The binder, a nanobody, covers a stretch of a galectin from Unidentata that runs from the N-terminal loop and a short, hydrophobic helix across a strand face rich in charged and polar side chains.

Target sequence: MDPVLGSALIDPWTRFHAKPMNGLVATDFVLMHGDTVQVKGRISPDAKDFVVHLGRDRDNLILHFNARFDYQTDENTILNTIVCNSLQDSVWGKEQRITDFPFEQGAKVQLSFIFLSAEIKVKLAEGHEFTFPNRLGLKTISYIKVEGDFRIRALKFL

Starting binder: QVQLQESGGGLVQAGGSLRLSCAASAAISSFNAMGWYRQAPGKERAAAAAANRDGNTFAADSVKGRFTISRDNAKNTVYLQMNSLKPEDTAVYYCAATRYHGEPVQYWGQGTQVTVSS

Predicted complex (target, then binder):
């Protein structure tokens, strides 16, 4: 039985007041439908994962974007995977996994998040993109967090 | 497959101290966040303290300044030092862990009882 934590439990990981050594939290902005935010930086040479959160606030995320690199565990090898989800009033939705993974540890990257009315279009690299539904029905995005094994260089609003 | 085992619970007088330990069956360096939840009688399970591999820590307002979390990768163990204990700290304490940033708890321990008498 795979226990999926339901709405009754408050997860402190999503409520961390992050002091990311190489990341950021920004709240003094507004994206409207049609606007883009770009995240530029470098993935750490020994990266295990990094995350980008977009939403209204830390409890209401239109997008949780988690890039996971190969971990070697005692039992299982964790393959390179992007895992996306939503968070609504601190309740996680259903995970969406993307196996197209154009990231390398140690490399520079530019991620583009295009906010549309029904979805976010995510551009990972030239020729590598996917969409994620706007499950919350947000009309604006005013919260971004970048965290994990990723050294951010620039955040651009277009 | 990951197992978390708590120890160090028990009965202690108010004002006393306890140190909880959580041993993991996998290297704790493979987890981003580890920490402690607690469930008092008749209450929902709530986060008490947590630490991630980036050096960030969290402590609930009710325990700030009294509880200290630490990770020891060499012993593959996470500790919760609980000082100045109060009767309201009486609860079952659960070790918890997750591998990735910004993720919910993936692994739970079985729990250890802490009882603080007045």
């Amino acid at each position: 039985m795979d226990p999926v934590l339901g709405s009754a439990l408050i997860d402190p990981w999503t409520r961390f007041h992050a002091k990311p050594m190489n990341g950021l939290v920004a709240t003094d902005f507004v994206l409207m439908h049609g606007d883009t935010v770009q995240v530029k930086g470098r993935i750490s040479p020994d990266a295990k994962d990094f995350v980008v959160h977009l939403g209204r606030d830390r409890d209401n995320l239109i997008l949780h974007f988690n890039a996971r690199f190969d971990y070697q565990t005692d039992e299982n090898t964790i393959l390179n995977t992007i895992v996306c989800n939503s968070l609504q009033d601190s309740v996680w939705g259903k995970e969406q996994r993307i196996t197209d993974f154009p990231f390398e540890q140690g490399a520079k990257v530019q991620l583009s998040f295009i906010f549309l009315s029904a979805e976010i279009k995510v551009k990972l690299a030239e020729g590598h993109e996917f969409t994620f539904p706007n499950r919350l029905g947000l009309k604006t995005i005013s919260y971004i967090k970048v965290e994990g094994d990723f050294r951010i260089r620039a955040l651009k609003f277009l | 497959q990951v197992q978390l085992q708590e120890s160090g619970g028990g009965l202690v007088q108010a004002g006393g101290s306890l140190r909880l330990s959580c041993a993991a069956s996998a290297a704790i360096s493979s987890f981003n966040a580890m920490g402690w939840y607690r469930q008092a009688p008749g209450k929902e399970r709530a986060a008490a303290a947590a630490a991630n591999r980036d050096g960030n820590t969290f402590a609930a307002d009710s325990v700030k300044g009294r509880f200290t979390i630490s990770r020891d990768n060499a012993k593959n163990t996470v500790y919760l030092q609980m000082n100045s204990l109060k009767p309201e700290d009486t609860a079952v304490y659960y070790c918890a862990a997750t591998r990735y940033h910004g993720e919910p708890v993936q692994y739970w321990g079985q729990g250890t009882q802490v009882t603080v008498s007045s």

All structures and binding effects are evaluated in silico, and none is measured. Numbering is sequential along each chain rather than by an antibody scheme. Each round changes the baseline, the best design so far. Changed residues always belong to the binder, and the residues they touch belong to the target.

## Round 1

S30N/Y100F/V105L alters CDR1 and CDR3. Ser30 has no stable partner, Tyr100 lies against the target's Asp49, Arg68 and Tyr71, and Val105 touches Trp13. The predicted binding verdict is neutral, so the starting design stays. In a shifted pose, Asn30 hydrogen-bonds to Lys48, Phe100 trades Tyr71 for Ile78, and Leu105 leaves Trp13. Gains and losses may cancel.

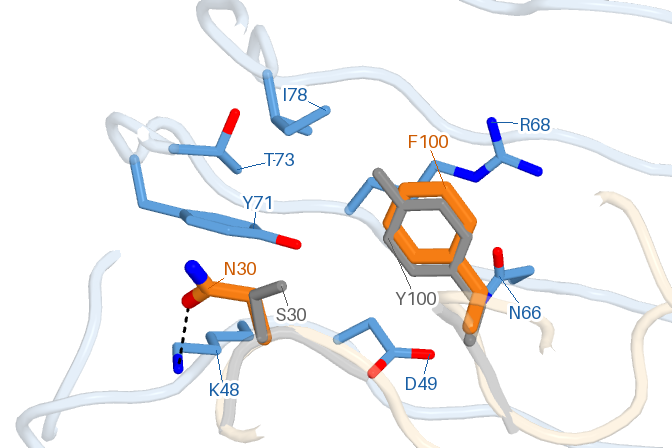
Y100F and S30N near target Lys48, Asp49 and Arg68, with old side chains gray, new ones orange and target residues blue. These views use one predicted model apiece and draw its polar contacts as dashes; the text follows the consensus of the predictions, so the two can differ.

## Round 2

T98I/H101K/P104N falls entirely in CDR3. Thr98 touches the target's Trp13 and Pro104 its Trp92, while His101 hydrogen-bonds to Asp49 and nestles against Val51, Glu147 and Gly148. With these changes, predicted binding weakens sharply, and no reliable pose emerges. A flexible lysine may poorly replace the compact histidine ring, and losing proline may loosen the loop.

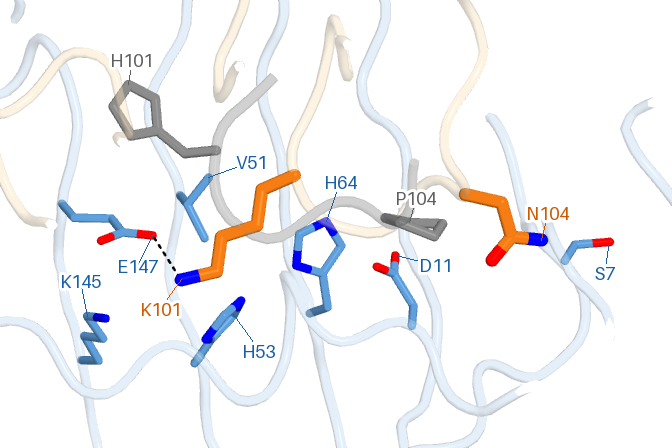
H101K and P104N near target Val51, His53 and Glu147.

## Round 3

A50L/R53I/N56Y reworks CDR2. Ala50 meets the target's Trp13 and Phe16, Arg53 forms salt bridges with Asp49 and Asp149, and Asn56 grazes Ala18 and Lys19. Computed binding strength seems about level with the baseline, which stands. The pose moves, Leu50 adds Pro12, Tyr56 rests on Ala18, and Ile53 finds no partner. Extra hydrophobic contact may offset the lost salt bridges.

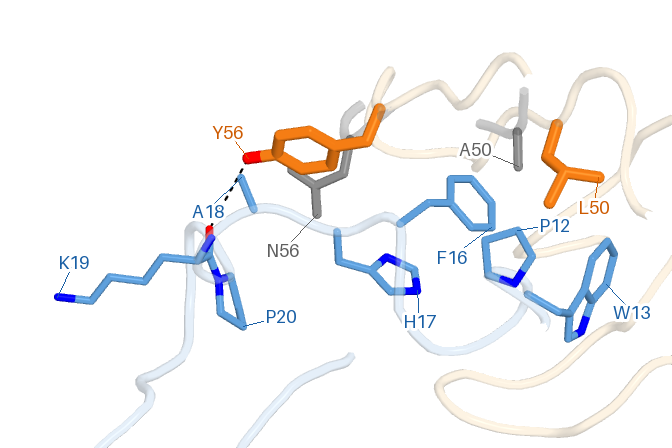
A50L and N56Y near target Pro12, Trp13, Phe16 and Ala18.

## Round 4

S29P/N52T/E103M touches all three CDRs. Ser29 brushes the target's Lys48, and Asn52 has no regular contact. Glu103 hydrogen-bonds to His64 and pairs with Arg68, though it sits near the like-charged Glu95. This set is predicted to make the binder bind worse, and its placement is uncertain. Methionine cannot form the salt bridge, a plausible cause, although the other changes may contribute.

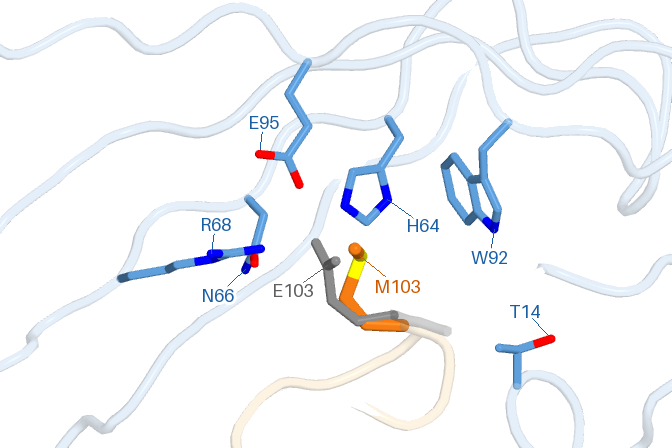
E103M near target His64, Arg68 and Glu95.

## Round 5

M34W/H101D/G102D replaces Met34, which skims the target's Trp13; His101, the partner of Asp49; and Gly102, loosely beside His53, His64 and Trp92. Against the target, this form is predicted to perform far worse than the baseline. No dependable pose shows why, but an aspartate at 101 would face Asp49 and Glu147, where repulsion is likely.

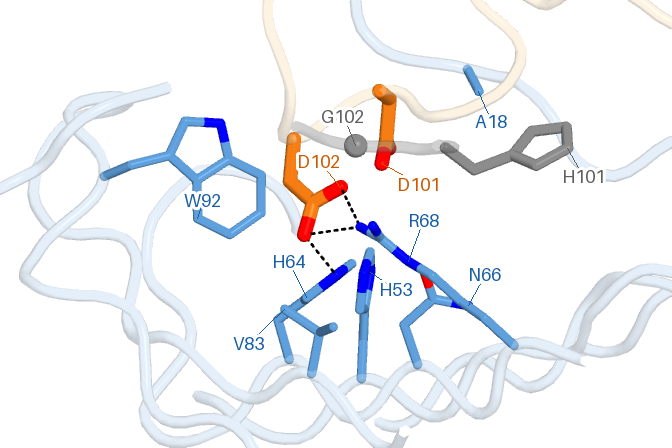
H101D and G102D near target His53, His64 and Trp92.

## Round 6

N32Y/F58G/Y100W changes a residue in each CDR. Asn32 lacks a steady partner, Phe58 leans on the target's Phe16, and Tyr100 covers Asp49, Arg68 and Tyr71. The computed verdict is favorable, and this becomes the baseline. Trp100 keeps those partners and adds Ile78, Tyr32 meets Asp11, and Gly58 nearly lets go of Phe16. As the pose shifts, binder Ala47 reaches Phe16 and the backbone of binder Ala27 hydrogen-bonds to target Asp74. The broader ring and the new seating may both help.

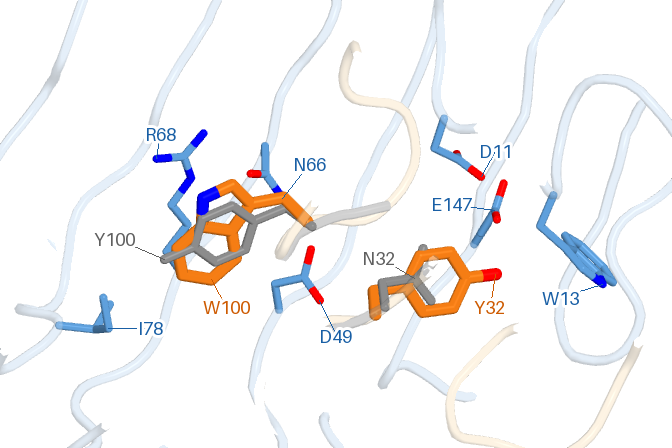
Y100W and N32Y near target Asp11, Arg68 and Ile78.

## Round 7

N52D/W100Y/G102D replaces Asn52, now against the target's Trp13; Trp100, spanning Asp49, Arg68, Tyr71 and Ile78; and Gly102, whose backbone hydrogen-bonds to Asp11. With these changes, modelled binding weakens. The binder shifts, Asp52 leaves Trp13 and Tyr100 loses Ile78. Asp102 gains a salt bridge to Lys145 but approaches Asp11 and Glu147, so repulsion and lost packing may outweigh that gain.

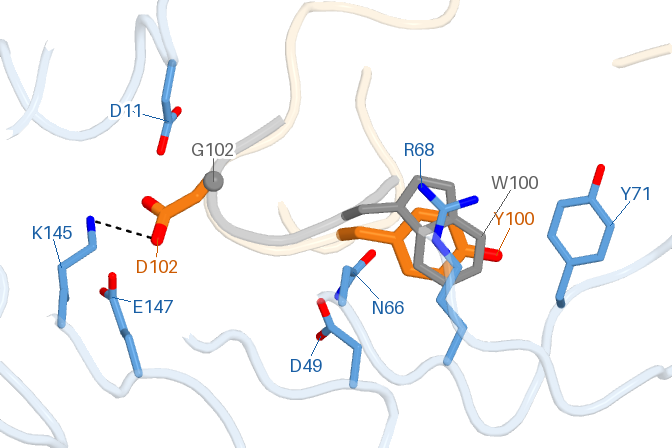
W100Y and G102D near target Asp11, Arg68, Lys145 and Glu147.

## Round 8

N56M/W100V/E103D alters Asn56, on the target's Trp13; Trp100, on the patch around Arg68; and Glu103, bonded to Asp11, His64 and Arg68. Predicted binding strength is far lower than for the baseline, with no trustworthy pose. Valine probably covers too little of the patch, and the shorter acid may fit its partners less well.

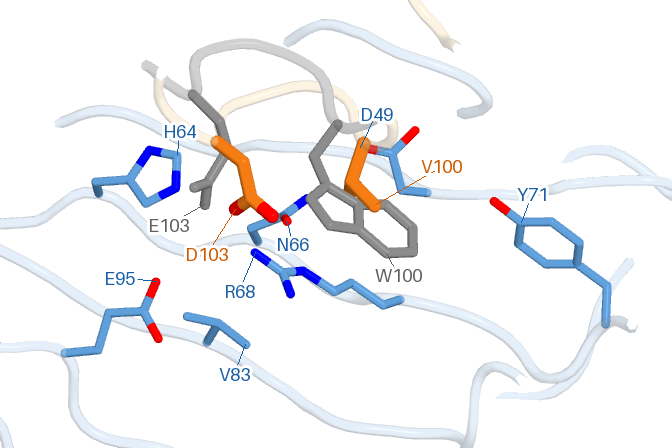
E103D and W100V, laid onto the earlier design's pose, near target Asp49, His64 and Arg68.

## Round 9

T57A/W100Y trims Thr57, only marginally near the target's Trp13 and His17, and again shrinks the ring lying over Arg68. The pair is predicted to make the binder bind about the same, and the baseline is retained. Ala57 remains marginal, while Tyr100 holds Asp49 and Arg68 without Tyr71 or Ile78. Tyrosine thus seems adequate here, which cautions against crediting tryptophan alone for round 6.

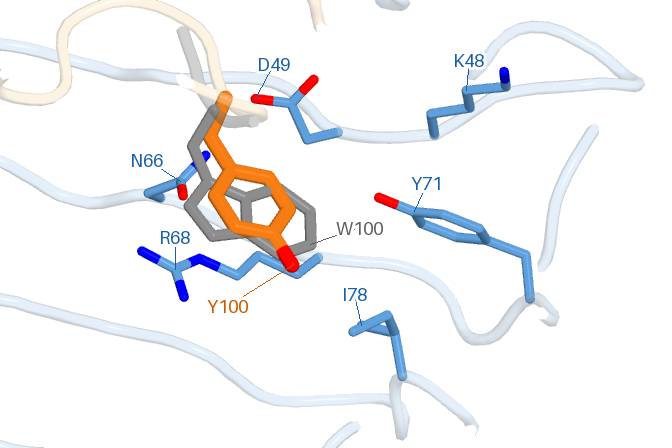
W100Y near target Asp49, Arg68, Tyr71 and Ile78.

## Round 10

A33Y/A50V/T57V changes three residues facing the target's helix. Ala33 just brushes Asp11, Pro12 and Trp13, Ala50 touches Pro12 and Phe16, and Thr57 hovers near Trp13 and His17. This form is computed to perform better than the baseline and replaces it. Tyr33 settles on Pro12 and Trp13, while both valines keep their predecessors' contacts. The binder also gains contacts with target Ser7, Ala8 and Leu9, though its Arg53 loses Asp149. Fuller cover of this nonpolar region is a likely reason.

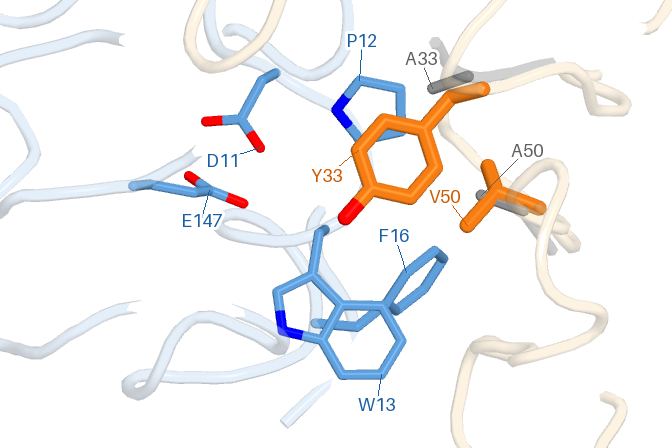
A33Y and A50V near target Pro12, Trp13 and Phe16.

## Round 11

Y33L/V50A/W100Y shrinks Tyr33, on the target's Pro12 and Trp13; Val50, on Pro12 and Phe16; and Trp100, over Arg68 and its neighbors. The predicted verdict is unfavorable. The pose shifts, Leu33 loses steady contact, Ala50 keeps only Phe16, and Tyr100 hydrogen-bonds to Asp70. Since tyrosine at 100 is tolerated in round 9, thinner packing on the helix is the likelier cost.

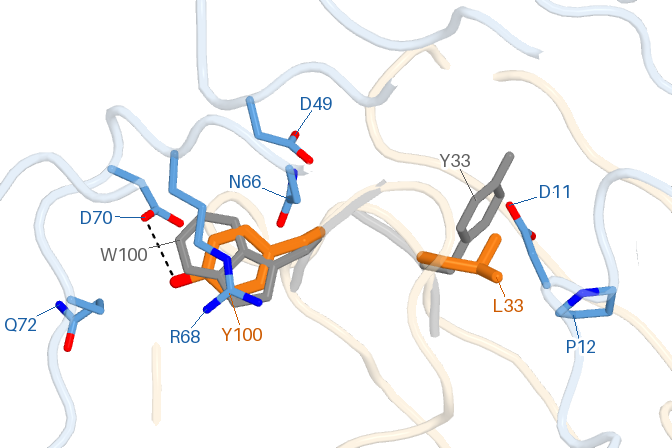
W100Y and Y33L near target Pro12, Arg68 and Asp70.

## Round 12

Y33R/R53Q/G102D redistributes charge. Tyr33 covers the target's Pro12 and Trp13, Arg53 touches Lys48, and Gly102 sits loosely on the strand face. With these changes, predicted binding weakens greatly. In an altered pose, Arg33 retains only Trp13 and Gln53 disengages. Asp102 again pairs with Lys145 at the price of nearing Glu147. That mixed environment and the lost ring on Pro12 may both hurt.

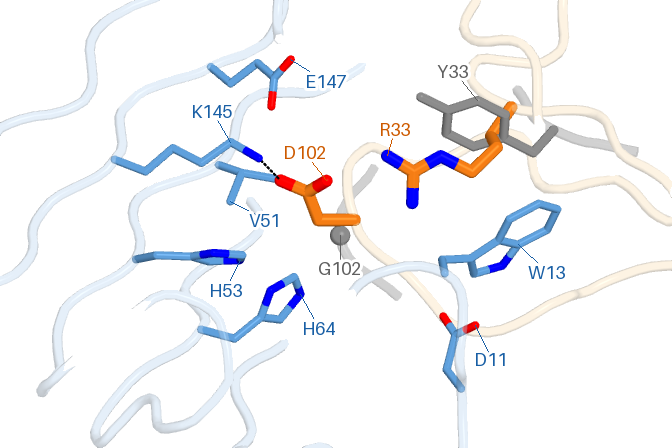
G102D and Y33R near target Trp13, Lys145 and Glu147.

## Round 13

Y32W/V105P replaces two peripheral residues: Tyr32 now only grazes the target's Asn22 and Glu147, and Val105 its Ala8. Computed binding strength is higher than for the baseline, and both changes carry forward. Neither new side chain makes a firm contact. Elsewhere, binder Val50 and Asn52 gain target Trp13, and binder Arg53 recovers Asp149. The benefit seems indirect, perhaps through proline stiffening CDR3.

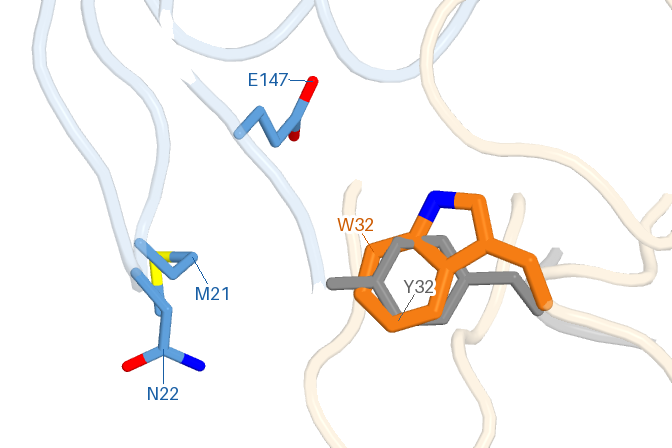
Y32W near target Met21, Asn22 and Glu147.

## Round 14

G58L/R99K changes Gly58, faintly touching the target's Trp13, Phe16 and His17, and Arg99, which rests on Thr73 and pairs with Glu75. The pair is predicted to make the binder bind much as before, so the baseline holds. Leu58 contacts Leu5, Pro12, Trp13 and Phe16, but Lys99 loses the salt bridge, and the shifted pose takes binder Ala47 and Val50 off Phe16. The new packing appears only to offset these losses.

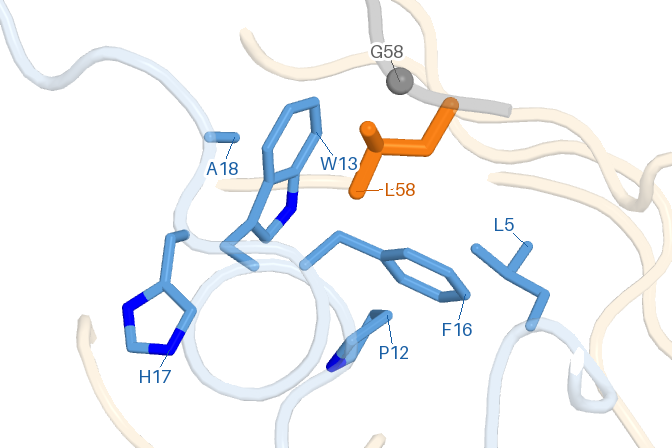
G58L near target Leu5, Pro12, Trp13 and Phe16.

## Round 15

V50A/H101Y replaces Val50, on the target's Pro12, Trp13 and Phe16, and His101, hydrogen-bonded to Asp49 through both backbone and side chain. This form is predicted to perform far worse than the baseline. Ala50 loses Trp13. Tyr101 keeps the packing and backbone bond, but swaps the side-chain bond to Asp49 for bonds to Asn22 and Asp149. These contacts hardly explain so large a drop. Alanine at 50 serves in earlier baselines, so suspicion falls mainly on the loss of histidine.

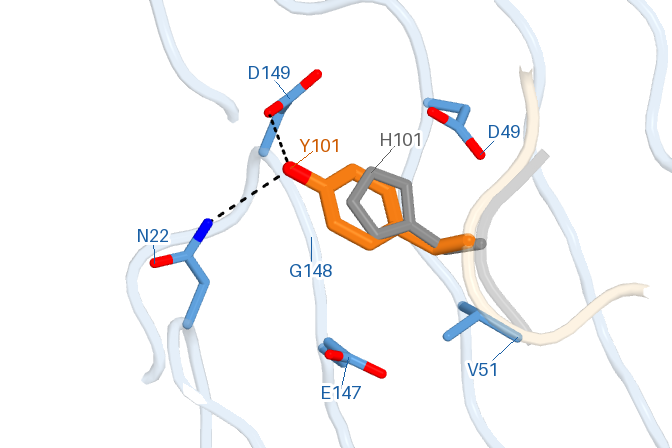
H101Y near target Asn22, Asp49 and Asp149.

## Round 16

Y33R/E103D changes Tyr33, on the target's Pro12, and Glu103, which lies against His64, hydrogen-bonds to it and pairs with Arg68. The computed verdict is strongly unfavorable. Arg33 leaves Pro12 for Trp13 and a salt bridge with Asp11. Asp103 keeps both polar links but loses the packing on His64 and lies near Glu95. Binder Arg53 and Asn56 also lose contacts. Salt bridges apparently cannot replace close fit, though either change could be responsible.

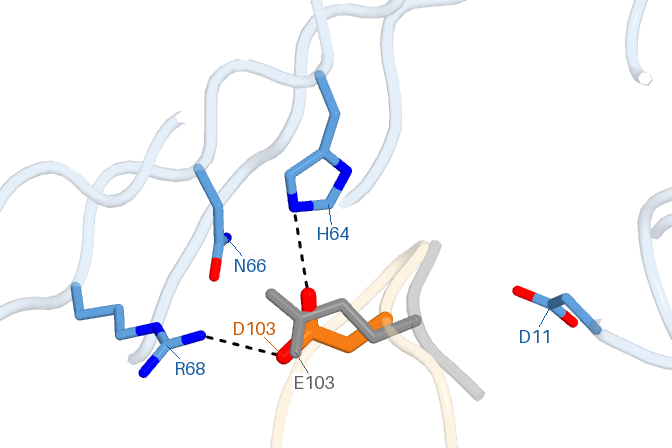
E103D near target His64, Asn66 and Arg68.

## Round 17

W100Y/G102H/P104M reworks CDR3, where Trp100 covers the target's Arg68 patch, Gly102 lies lightly over His53 and His64, and Pro104 touches Leu9 and Trp92. With these changes, modelled binding weakens severely, and no convincing pose results. Histidine may crowd the space glycine leaves, and methionine lacks proline's hold on the backbone.

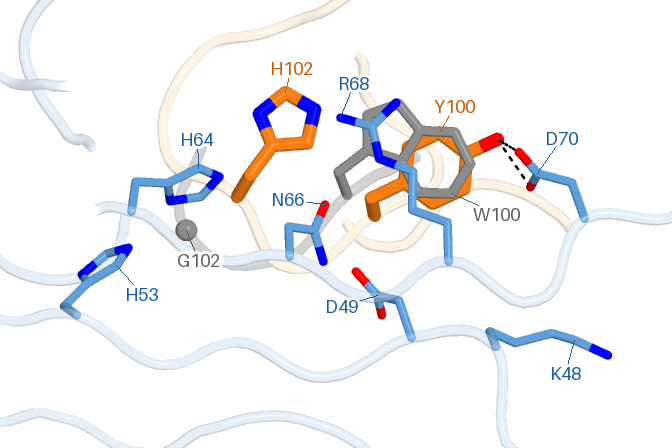
W100Y and G102H near target His53, His64 and Arg68.

## Round 18

W100Y/H101Y/P105V replaces Trp100 and His101, which share the target's Asp49, and Pro105, which has no lasting contact. Predicted binding strength is far lower than for the baseline, and the pose is unresolved. Tyr100 and Val105 both occur in earlier baselines, so Tyr101 is again the leading suspect.

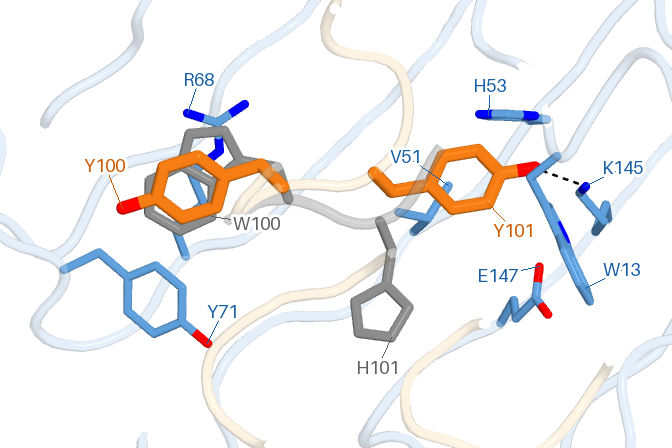
H101Y and W100Y near target Val51, Arg68 and Glu147.

## The final design

The best design comes from round 13 and differs from the start by N32W/A33Y/A50V/T57V/F58G/Y100W/V105P. It is predicted to bind far better than the starting binder, with a confidently modelled interface.

Final binder: QVQLQESGGGLVQAGGSLRLSCAASAAISSFWYMGWYRQAPGKERAAAAVANRDGNVGAADSVKGRFTISRDNAKNTVYLQMNSLKPEDTAVYYCAATRWHGEPPQYWGQGTQVTVSS

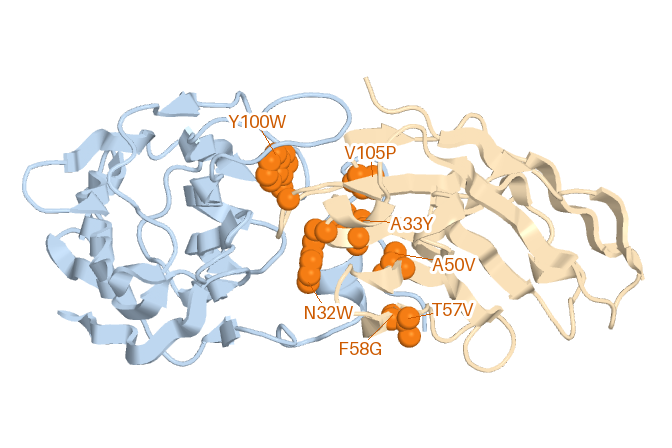
The whole final complex, with the target pale blue, the binder pale orange and side chains that differ from the start as orange spheres.

## What this target wants

Every round combines changes, so preferences at single positions remain inferences. On the strand face, the predictions favor an aromatic at binder position 100 over target Asp49 and Arg68, with tryptophan reaching furthest and tyrosine a workable alternative. They favor binder His101 against target Asp49, a small Gly102, Glu103 reaching target His64 and Arg68, and Pro104 on target Trp92. Every variant that changes any of positions 101 to 104 is predicted to bind worse.

On the target's Pro12, Trp13 and Phe16, the predictions favor close, largely nonpolar packing, supplied by binder Tyr33 and Val50. Binder Trp32 and Pro105 seem to help indirectly. The salt bridges from binder Arg53 and Arg99 appear tradable for packing elsewhere.

The predictions argue against arginine or leucine in place of Tyr33, acids at 101 or 102 near target Glu147, and a shortened or neutralized Glu103. An added salt bridge or hydrogen bond does not by itself improve predicted binding, particularly when it comes with a nearby like charge or a looser fit.